The target is an HPt domain-containing protein from Nitritalea halalkaliphila.

Target sequence: MYDFGYLKEITDHDQELMQQVVDEFLLLCEESTAAFSHASSAQDPALLYNFAHKIKPNLVMLGVPKSLVQEVVYLEASGKAATWTEELQARIEQVISLLQVLRRELASATL

Starting nanobody, numbered sequentially along its chain: QVQLQESGGGLVQAGGSLRLSCAASGNINSKDPMGWYRQAPGKEREFVAAIASGGLAVYADSVKGRFTISRDNAKNTVYLQMNSLKPEDTAVYYCASGLGEYWGQGTQVTVSS

Folding the sequences together gives this model.
């Protein structure tokens, strides 16, 4: 659920730098999924917006499918608009589960 | 323990369609995502599609608009409808569950030009 092509290009194939970027993203991904879970239970649109906004450019850099990036864009927009519905809560849970698949794939990836 | 069994692979002409099925059995967490991956000869395994328990789906960019993932939670089964098949879709297709913890044995899809 990723593509290192862009990361390799911008780091000039520096393996140590690429590994550092991936390791930092793994931490951000854990933080963001925890924040999304808390935002859902507390119905906190600012928390939802802030972490969706923060993780989004990192997903793009790591070549994550556009369909998953668009789901994070939906969370970002919903947080900004402060529109809180049962459908949003169900979608947040689903996005968390898909980001956890991504995190597990990246944690076992070879650079 | 979870067991995954793929079916529906085969030989098809370019432009044709196939539907893959993956039945899950055992101690299944119904809240876990399920997905499809593929591996062509001499290539690394690549992501095709995943679906969350509530039906939210994501696709590799190369298959979006041609492939549709769906799930039947009552049957613990995930499907991959593959339309407008191309020779580059030729691969062994694997079902996965439990955040990539469990894998099926794979089903061969061959698309002839």
């Amino acid at each position: 659920m990723y593509d290192f092509g862009y990361l390799k290009e911008i780091t000039d194939h520096d393996q140590e730098l690429m590994q550092q970027v991936v390791d930092e993203f793994l931490l951000l991904c854990e933080e963001s999924t925890a924040a999304f879970s808390h935002a859902s239970s507390a119905q906190d649109p600012a928390l939802l917006y802030n972490f969706a906004h923060k993780i989004k450019p990192n997903l793009v850099m790591l070549g994550v499918p556009k369909s998953l990036v668009q789901e994070v864009v939906y969370l970002e927009a919903s947080g900004k608009a402060a529109t809180w519905t049962e459908e949003l809560q169900a979608r947040i849970e689903q996005v968390i589960s898909l980001l956890q698949v991504l995190r597990r794939e990246l944690a076992s990836a070879t650079l | 323990q979870v067991q995954l069994q793929e079916s529906g692979g085969g030989l098809v002409q370019a432009g044709g369609s196939l539907r893959l099925s993956c039945a899950a059995s055992g101690n299944i967490n119904s809240k876990d995502p399920m997905g499809w991956y593929r591996q062509a000869p001499g290539k690394e395994r690549e992501f095709v599609a995943a679906i969350a328990s509530g039906g939210l789906a994501v696709y590799a960019d190369s298959v979006k608009g041609r492939f549709t993932i769906s799930r039947d939670n009552a049957k613990n089964t995930v499907y991959l409808q593959m339309n407008s098949l191309k020779p580059e879709d030729t691969a062994v297709y694997y079902c996965a569950s439990g955040l990539g913890e469990y894998w099926g044995q794979g089903t061969q899809v061959t698309v002839s030009s």

Every structure and every effect on binding described here comes from computation, not experiment.

Problem: Should the binder avoid combining threonine in place of Ala52, leucine in place of Gly98 and aspartate in place of Glu101?

Solution: No, predicted binding improves, and this variant becomes the running best. In CDR2, Thr52 still rests against target Gln94 and Leu98 and adds a hydrogen bond to Gln94, while binder Gly54 loses its own. In CDR3, the binder's new Leu98 reaches target Val101, and Asp101 forms a salt bridge with target Arg104. No single change can take the credit.

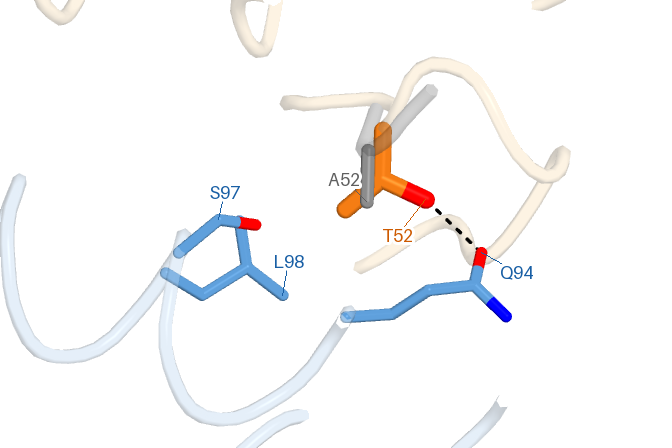
Threonine (orange) in place of Ala52 (gray), with target Gln94, Ser97 and Leu98 in blue. Only one of the repeated predictions is pictured each time, with dashes for its possible hydrogen bonds; only those that persist from model to model count as bonds in the text.

Problem: Does asparagine in place of Gly100 disrupt association with the target?

Solution: No, modelled association is promoted, and the change is carried forward. Both residues at this CDR3 position only graze target Arg104, so the contacts do not explain the gain.

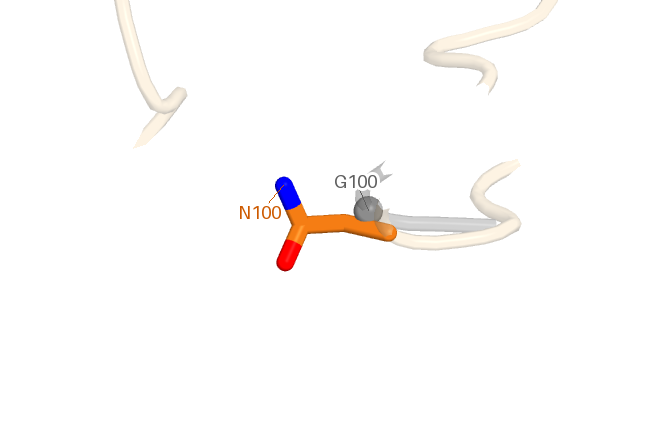
Asparagine in place of Gly100, with no target residue near enough to draw.

Problem: Rank proline in place of Gly54, phenylalanine in place of Leu56 and glycine in place of binder Leu98, together, against the running best: which binds more strongly?

Solution: The running best, by a wide predicted margin. The variant cannot be placed reliably on the target. It alters CDR2, where Leu56 lay against target Glu71, Arg91 and Gln94, and removes a CDR3 side chain that met target Val101. Any of the three changes could be responsible.

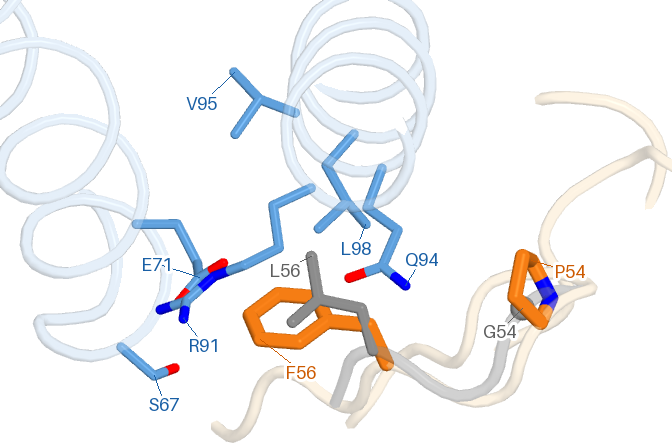
Phenylalanine in place of Leu56 and proline in place of Gly54, with target Glu71, Arg91 and Gln94.

Problem: Is binding lower or higher with phenylalanine in place of Leu99?

Solution: Lower, in the prediction. Both CDR3 side chains lie against target Gln100 and Val101. The partners are unchanged, so perhaps a flat ring fits them less well than branched leucine.

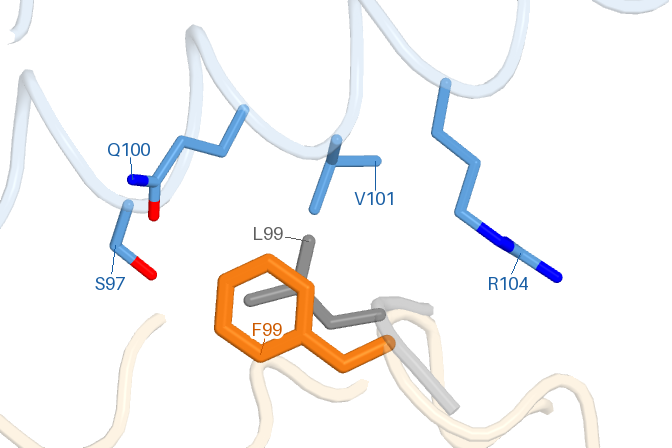
Phenylalanine in place of Leu99, with target Gln100 and Val101.

Problem: Should the binder avoid combining tyrosine in place of Pro33, methionine in place of its Leu98 and leucine in place of Asp101?

Solution: Yes, computed binding drops sharply, and no dependable complex emerges. Tyrosine may crowd target Ser97 and Val101, where CDR1's Pro33 sat, and leucine cannot keep the salt bridge to target Arg104. Methionine's share is unknown.

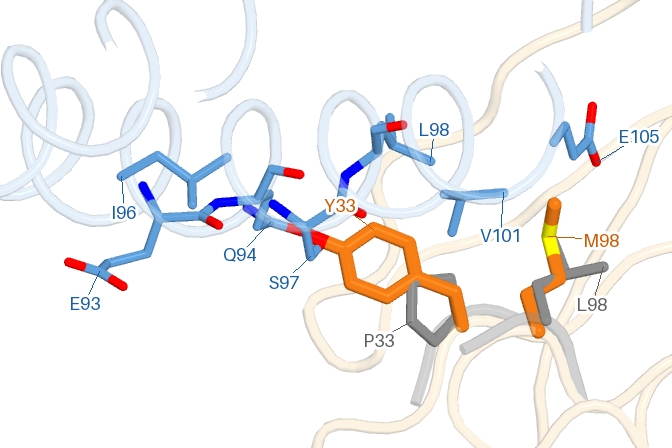
Tyrosine in place of Pro33 and methionine in place of binder Leu98, overlaid on the earlier pose, with target Ser97 and Val101.

Problem: Does serine in place of Gly55 disrupt association?

Solution: No, predicted association is essentially unaffected, and glycine stays. This CDR2 position loses its backbone hydrogen bond to target Gln94, while framework Tyr37 gains packing against target Glu105. Either the bond matters little or the new contact compensates.

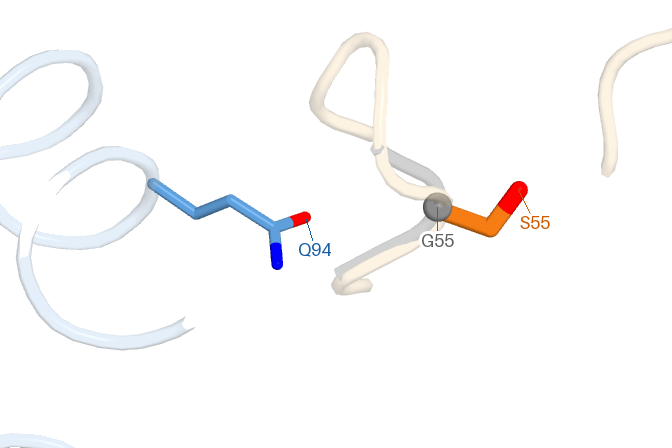
Serine in place of Gly55, with target Gln94.

Problem: Rank glycine in place of Leu99 against the running best: which binds more strongly?

Solution: The running best is predicted to. Glycine gives up the contacts with target Gln100 and Val101 and merely brushes Arg104. Binder Tyr37 again settles against target Glu105, apparently without making up for the lost hydrophobic surface.

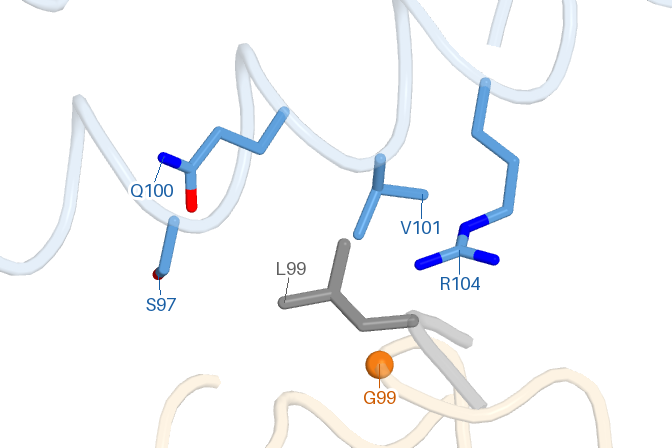
Glycine in place of Leu99, with target Gln100, Val101 and Arg104.

Problem: Is binding lower or higher with alanine in place of Pro33, lysine in place of Gly55 and alanine in place of Leu99?

Solution: Much lower, as modelled. The alanines surrender packing against target Ser97, Gln100 and Val101, and Lys55 loses the backbone bond to target Gln94. Ala99 gains a backbone hydrogen bond to target Arg104, seemingly a poor exchange.

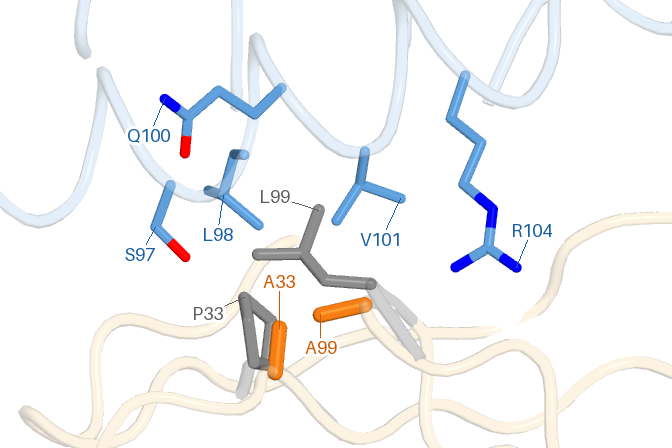
Alanine in place of both Leu99 and Pro33, with target Ser97, Gln100, Val101 and Arg104.

Problem: Should isoleucine in place of binder Leu98 be avoided?

Solution: Yes, predicted binding falls steeply. Both isomers touch target Val101, but contacts shift elsewhere: binder Phe47 leaves target Pro65, binder Val58 trades target Ser67 for Pro65, and CDR2's backbone hydrogen bonds rearrange. Branching nearer the backbone may nudge the whole binder out of position.

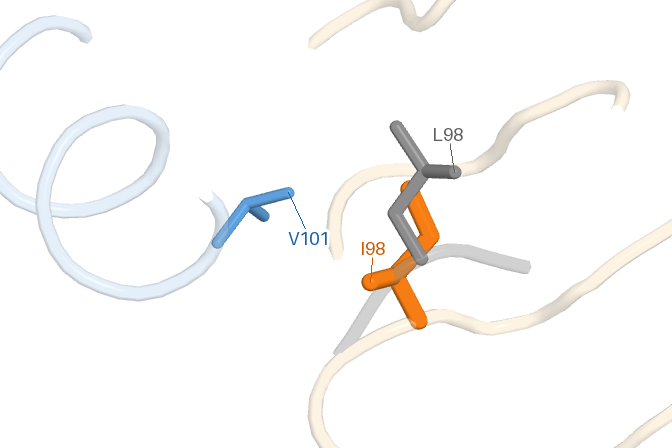
Isoleucine in place of binder Leu98, with target Val101.

Problem: Does glutamate in place of Asp101 disrupt association?

Solution: No, computed association is about the same, and aspartate stays. Either acid forms the salt bridge to target Arg104 here. Since glutamate is the starting residue, the first variant's gain probably owes more to its other two changes.

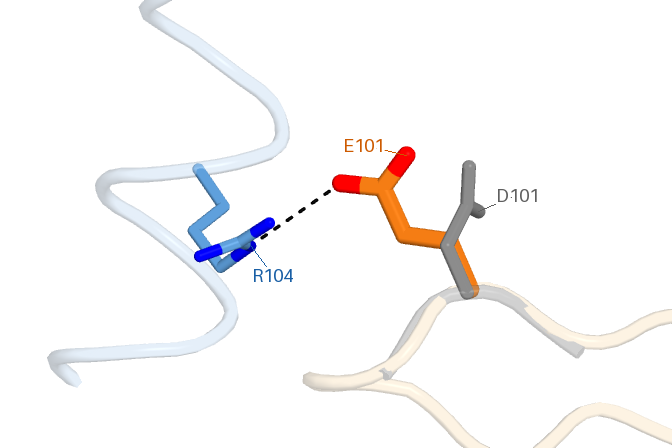
Glutamate in place of Asp101, with target Arg104.

Problem: Rank tyrosine in place of Gly54 against the running best: which binds more strongly?

Solution: The running best is expected to bind far more strongly. Tyrosine leans on target Gln94, while binder Gly55 loses its backbone bond to that residue. The Ser55 variant tolerates that loss, so the trouble may instead be bulk in a loop that needs glycine's flexibility.

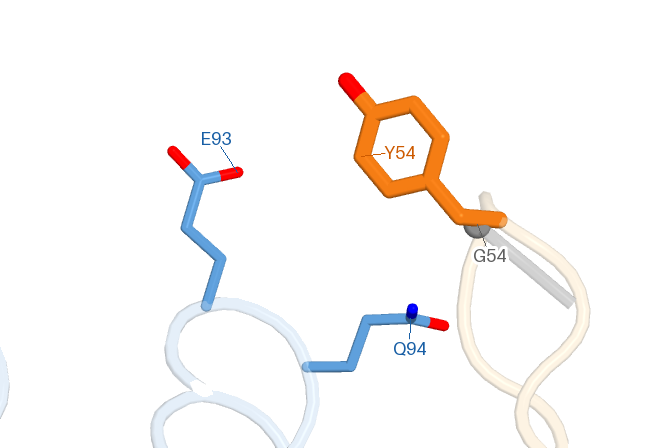
Tyrosine in place of Gly54, with target Glu93 and Gln94.

Problem: Is binding lower or higher with glycine in place of Pro33?

Solution: Far lower, by prediction. Contact with target Ser97 and Val101 disappears at this position, although binder Leu99 gains a backbone bond to target Arg104. Proline's ring probably supplies both nonpolar surface and stiffness, and glycine offers neither.

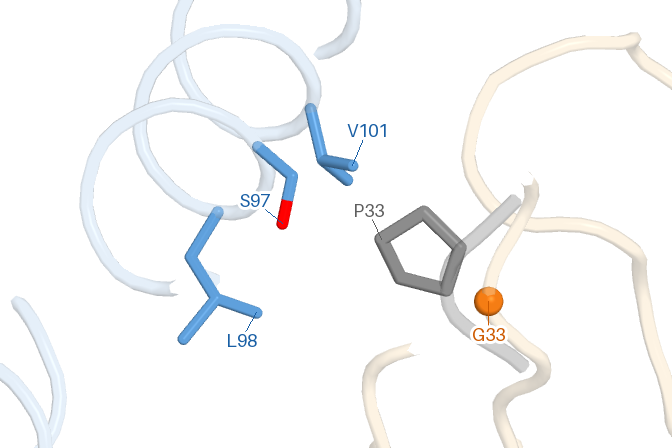
Glycine in place of Pro33, with target Ser97, Leu98 and Val101.

Problem: Should leucine in place of Val58 be avoided?

Solution: Yes, modelled binding drops greatly. In CDR2, valine nestles against target Ser67, Leu68 and Leu98. Leucine keeps these and also reaches Met1 and Pro65, but wider contact need not mean better fit: the space may suit only a compact side chain.

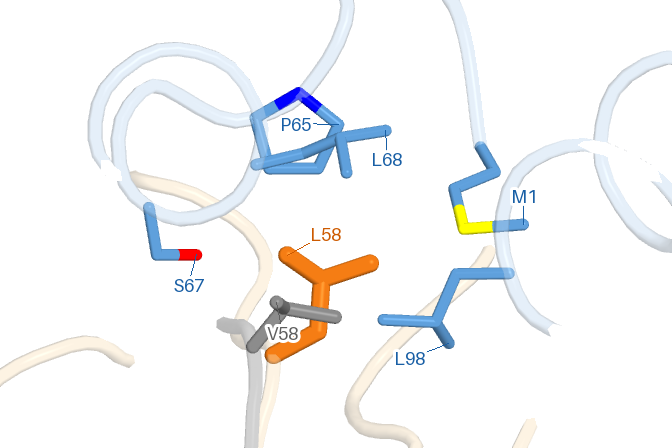
Leucine in place of Val58, with target Met1, Pro65, Ser67, Leu68 and Leu98.

Problem: Do leucine in place of Gly54, glycine in place of Leu56 and glycine in place of Asp101 together disrupt association?

Solution: Yes, predicted association weakens. Leu54 meets target Ala90, Glu93 and Gln94, and binder Leu98 gains a backbone bond to target Arg104. These gains seem outweighed by the binder's losses: Leu56's packing, Asp101's salt bridge and Gly55's hydrogen bond.

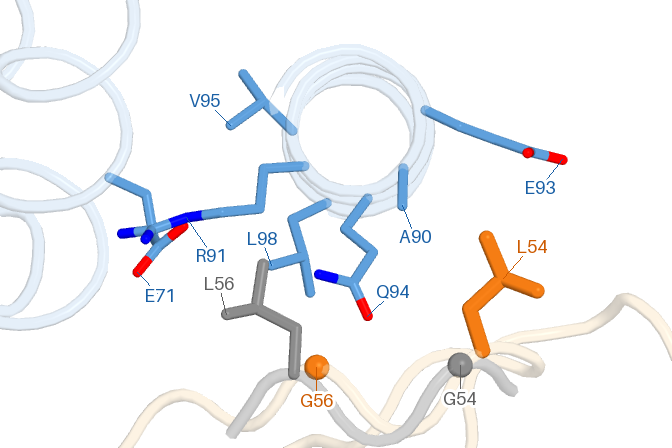
Glycine in place of Leu56 and leucine in place of Gly54, with target Glu71, Ala90, Arg91, Glu93 and Gln94.

Problem: Rank aspartate in place of Val58 against the running best: which binds more strongly?

Solution: The prediction heavily favors the running best and finds no convincing placement for the variant. Burying a charge beside target Leu68 and Leu98 would likely be costly.

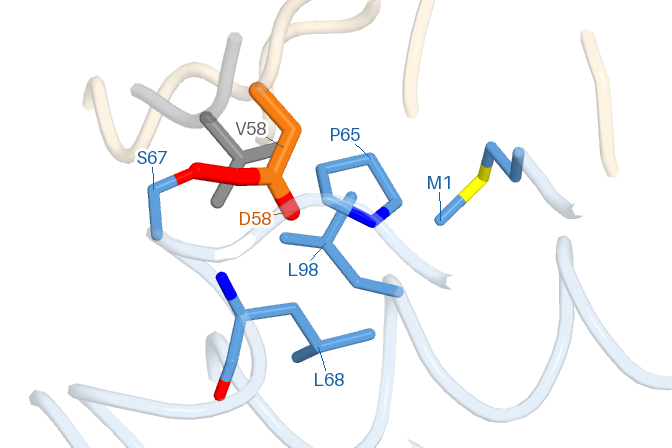
Aspartate in place of Val58, with target Ser67, Leu68 and Leu98.

Problem: Is binding lower or higher with leucine in place of Thr52?

Solution: Much lower, as computed, and the bound arrangement is uncertain. Leucine lacks threonine's hydroxyl for bonding to target Gln94. But so does the starting alanine, which sits against target Gln94 and Leu98, making excess size the likelier cause.

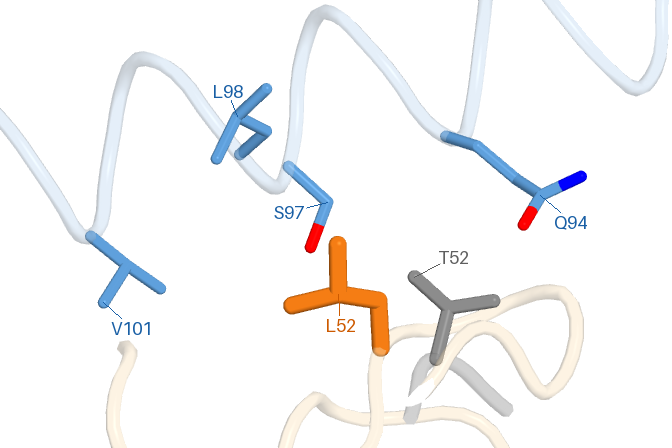
Leucine in place of Thr52, with target Gln94 and Leu98.

Problem: Should the binder avoid combining lysine in place of Pro33, tryptophan in place of Tyr59 and tyrosine in place of Leu99?

Solution: Yes, predicted binding plunges, leaving no trustworthy complex. Binder Pro33 and Leu99, both against target Val101, are already sensitive to single changes. Tyr59 in CDR2 bonds to target Ser67 through backbone, and tryptophan's effect cannot be separated.

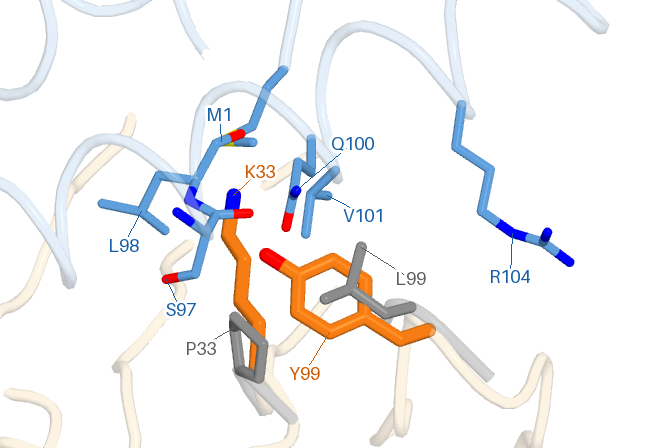
Lysine in place of Pro33 and tyrosine in place of Leu99, overlaid on the earlier pose, with target Ser97, Gln100 and Val101.

Problem: Does phenylalanine in place of Val58 disrupt association?

Solution: Yes, severely, in the model. The ring keeps valine's partners and adds target Glu71, but hydrogen bonds vanish from binder Gly55 to target Gln94 and from binder Asp61 to target Lys66. As with leucine, extra bulk appears to spoil the fit.

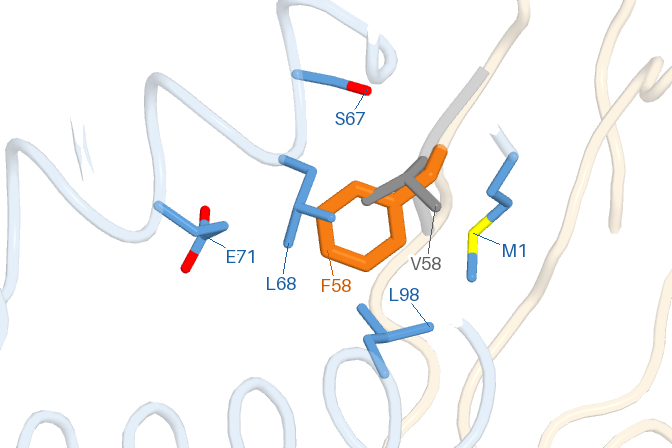
Phenylalanine in place of Val58, with target Ser67, Leu68, Glu71 and Leu98.

Problem: Rank alanine in place of Pro33 against the running best: which binds more strongly?

Solution: The running best is the stronger predicted binder. Alanine scarcely reaches target Ser97 and Val101. It costs less than glycine, perhaps because its methyl group preserves a little of proline's surface and restraint.

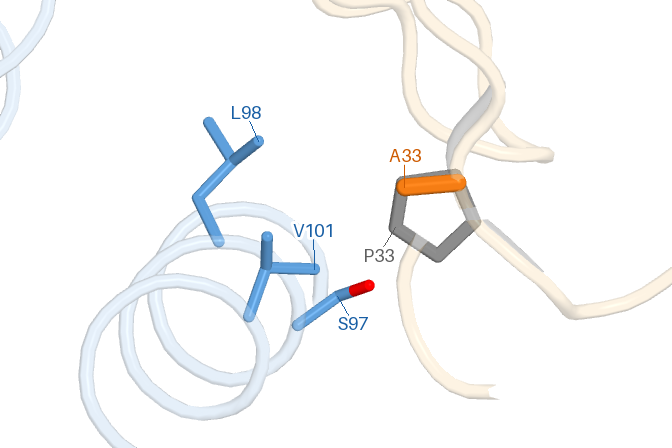
Alanine in place of Pro33, with target Ser97, Leu98 and Val101.

The best design overall is the second variant, carrying Thr52, Leu98, Asn100 and Asp101. It is predicted to bind far better than the start, with a confidently modelled interface.

Final sequence: QVQLQESGGGLVQAGGSLRLSCAASGNINSKDPMGWYRQAPGKEREFVAAITSGGLAVYADSVKGRFTISRDNAKNTVYLQMNSLKPEDTAVYYCASLLNDYWGQGTQVTVSS

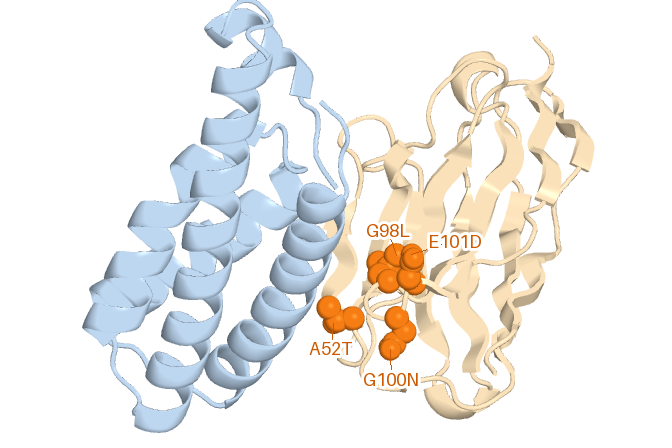
The final complex, with the target pale blue, the binder pale orange and side chains that differ from the start as orange spheres.

What does this target want from a binder? The predictions favor closely sized side chains against its helices. Binder Pro33, Leu98 and Leu99 gather nonpolar surface around target Val101, while small Thr52 and compact, hydrophobic Val58 meet target Leu98. Glycine is favored at binder position 54, and asparagine over glycine at 100 for reasons the contacts leave open. The binder's Leu56 and an acid at 101, facing target Arg104, look worth keeping, though they are removed only alongside other changes. Framework Tyr37, Phe47 and Asp61 add contacts but go untested.

The predictions tolerate serine at binder position 55 and either acid at 101. They discourage bulk at 52, 54 and 58, negative charge at 58, isoleucine at 98, a ring at 99, and trimming Pro33 or Leu99.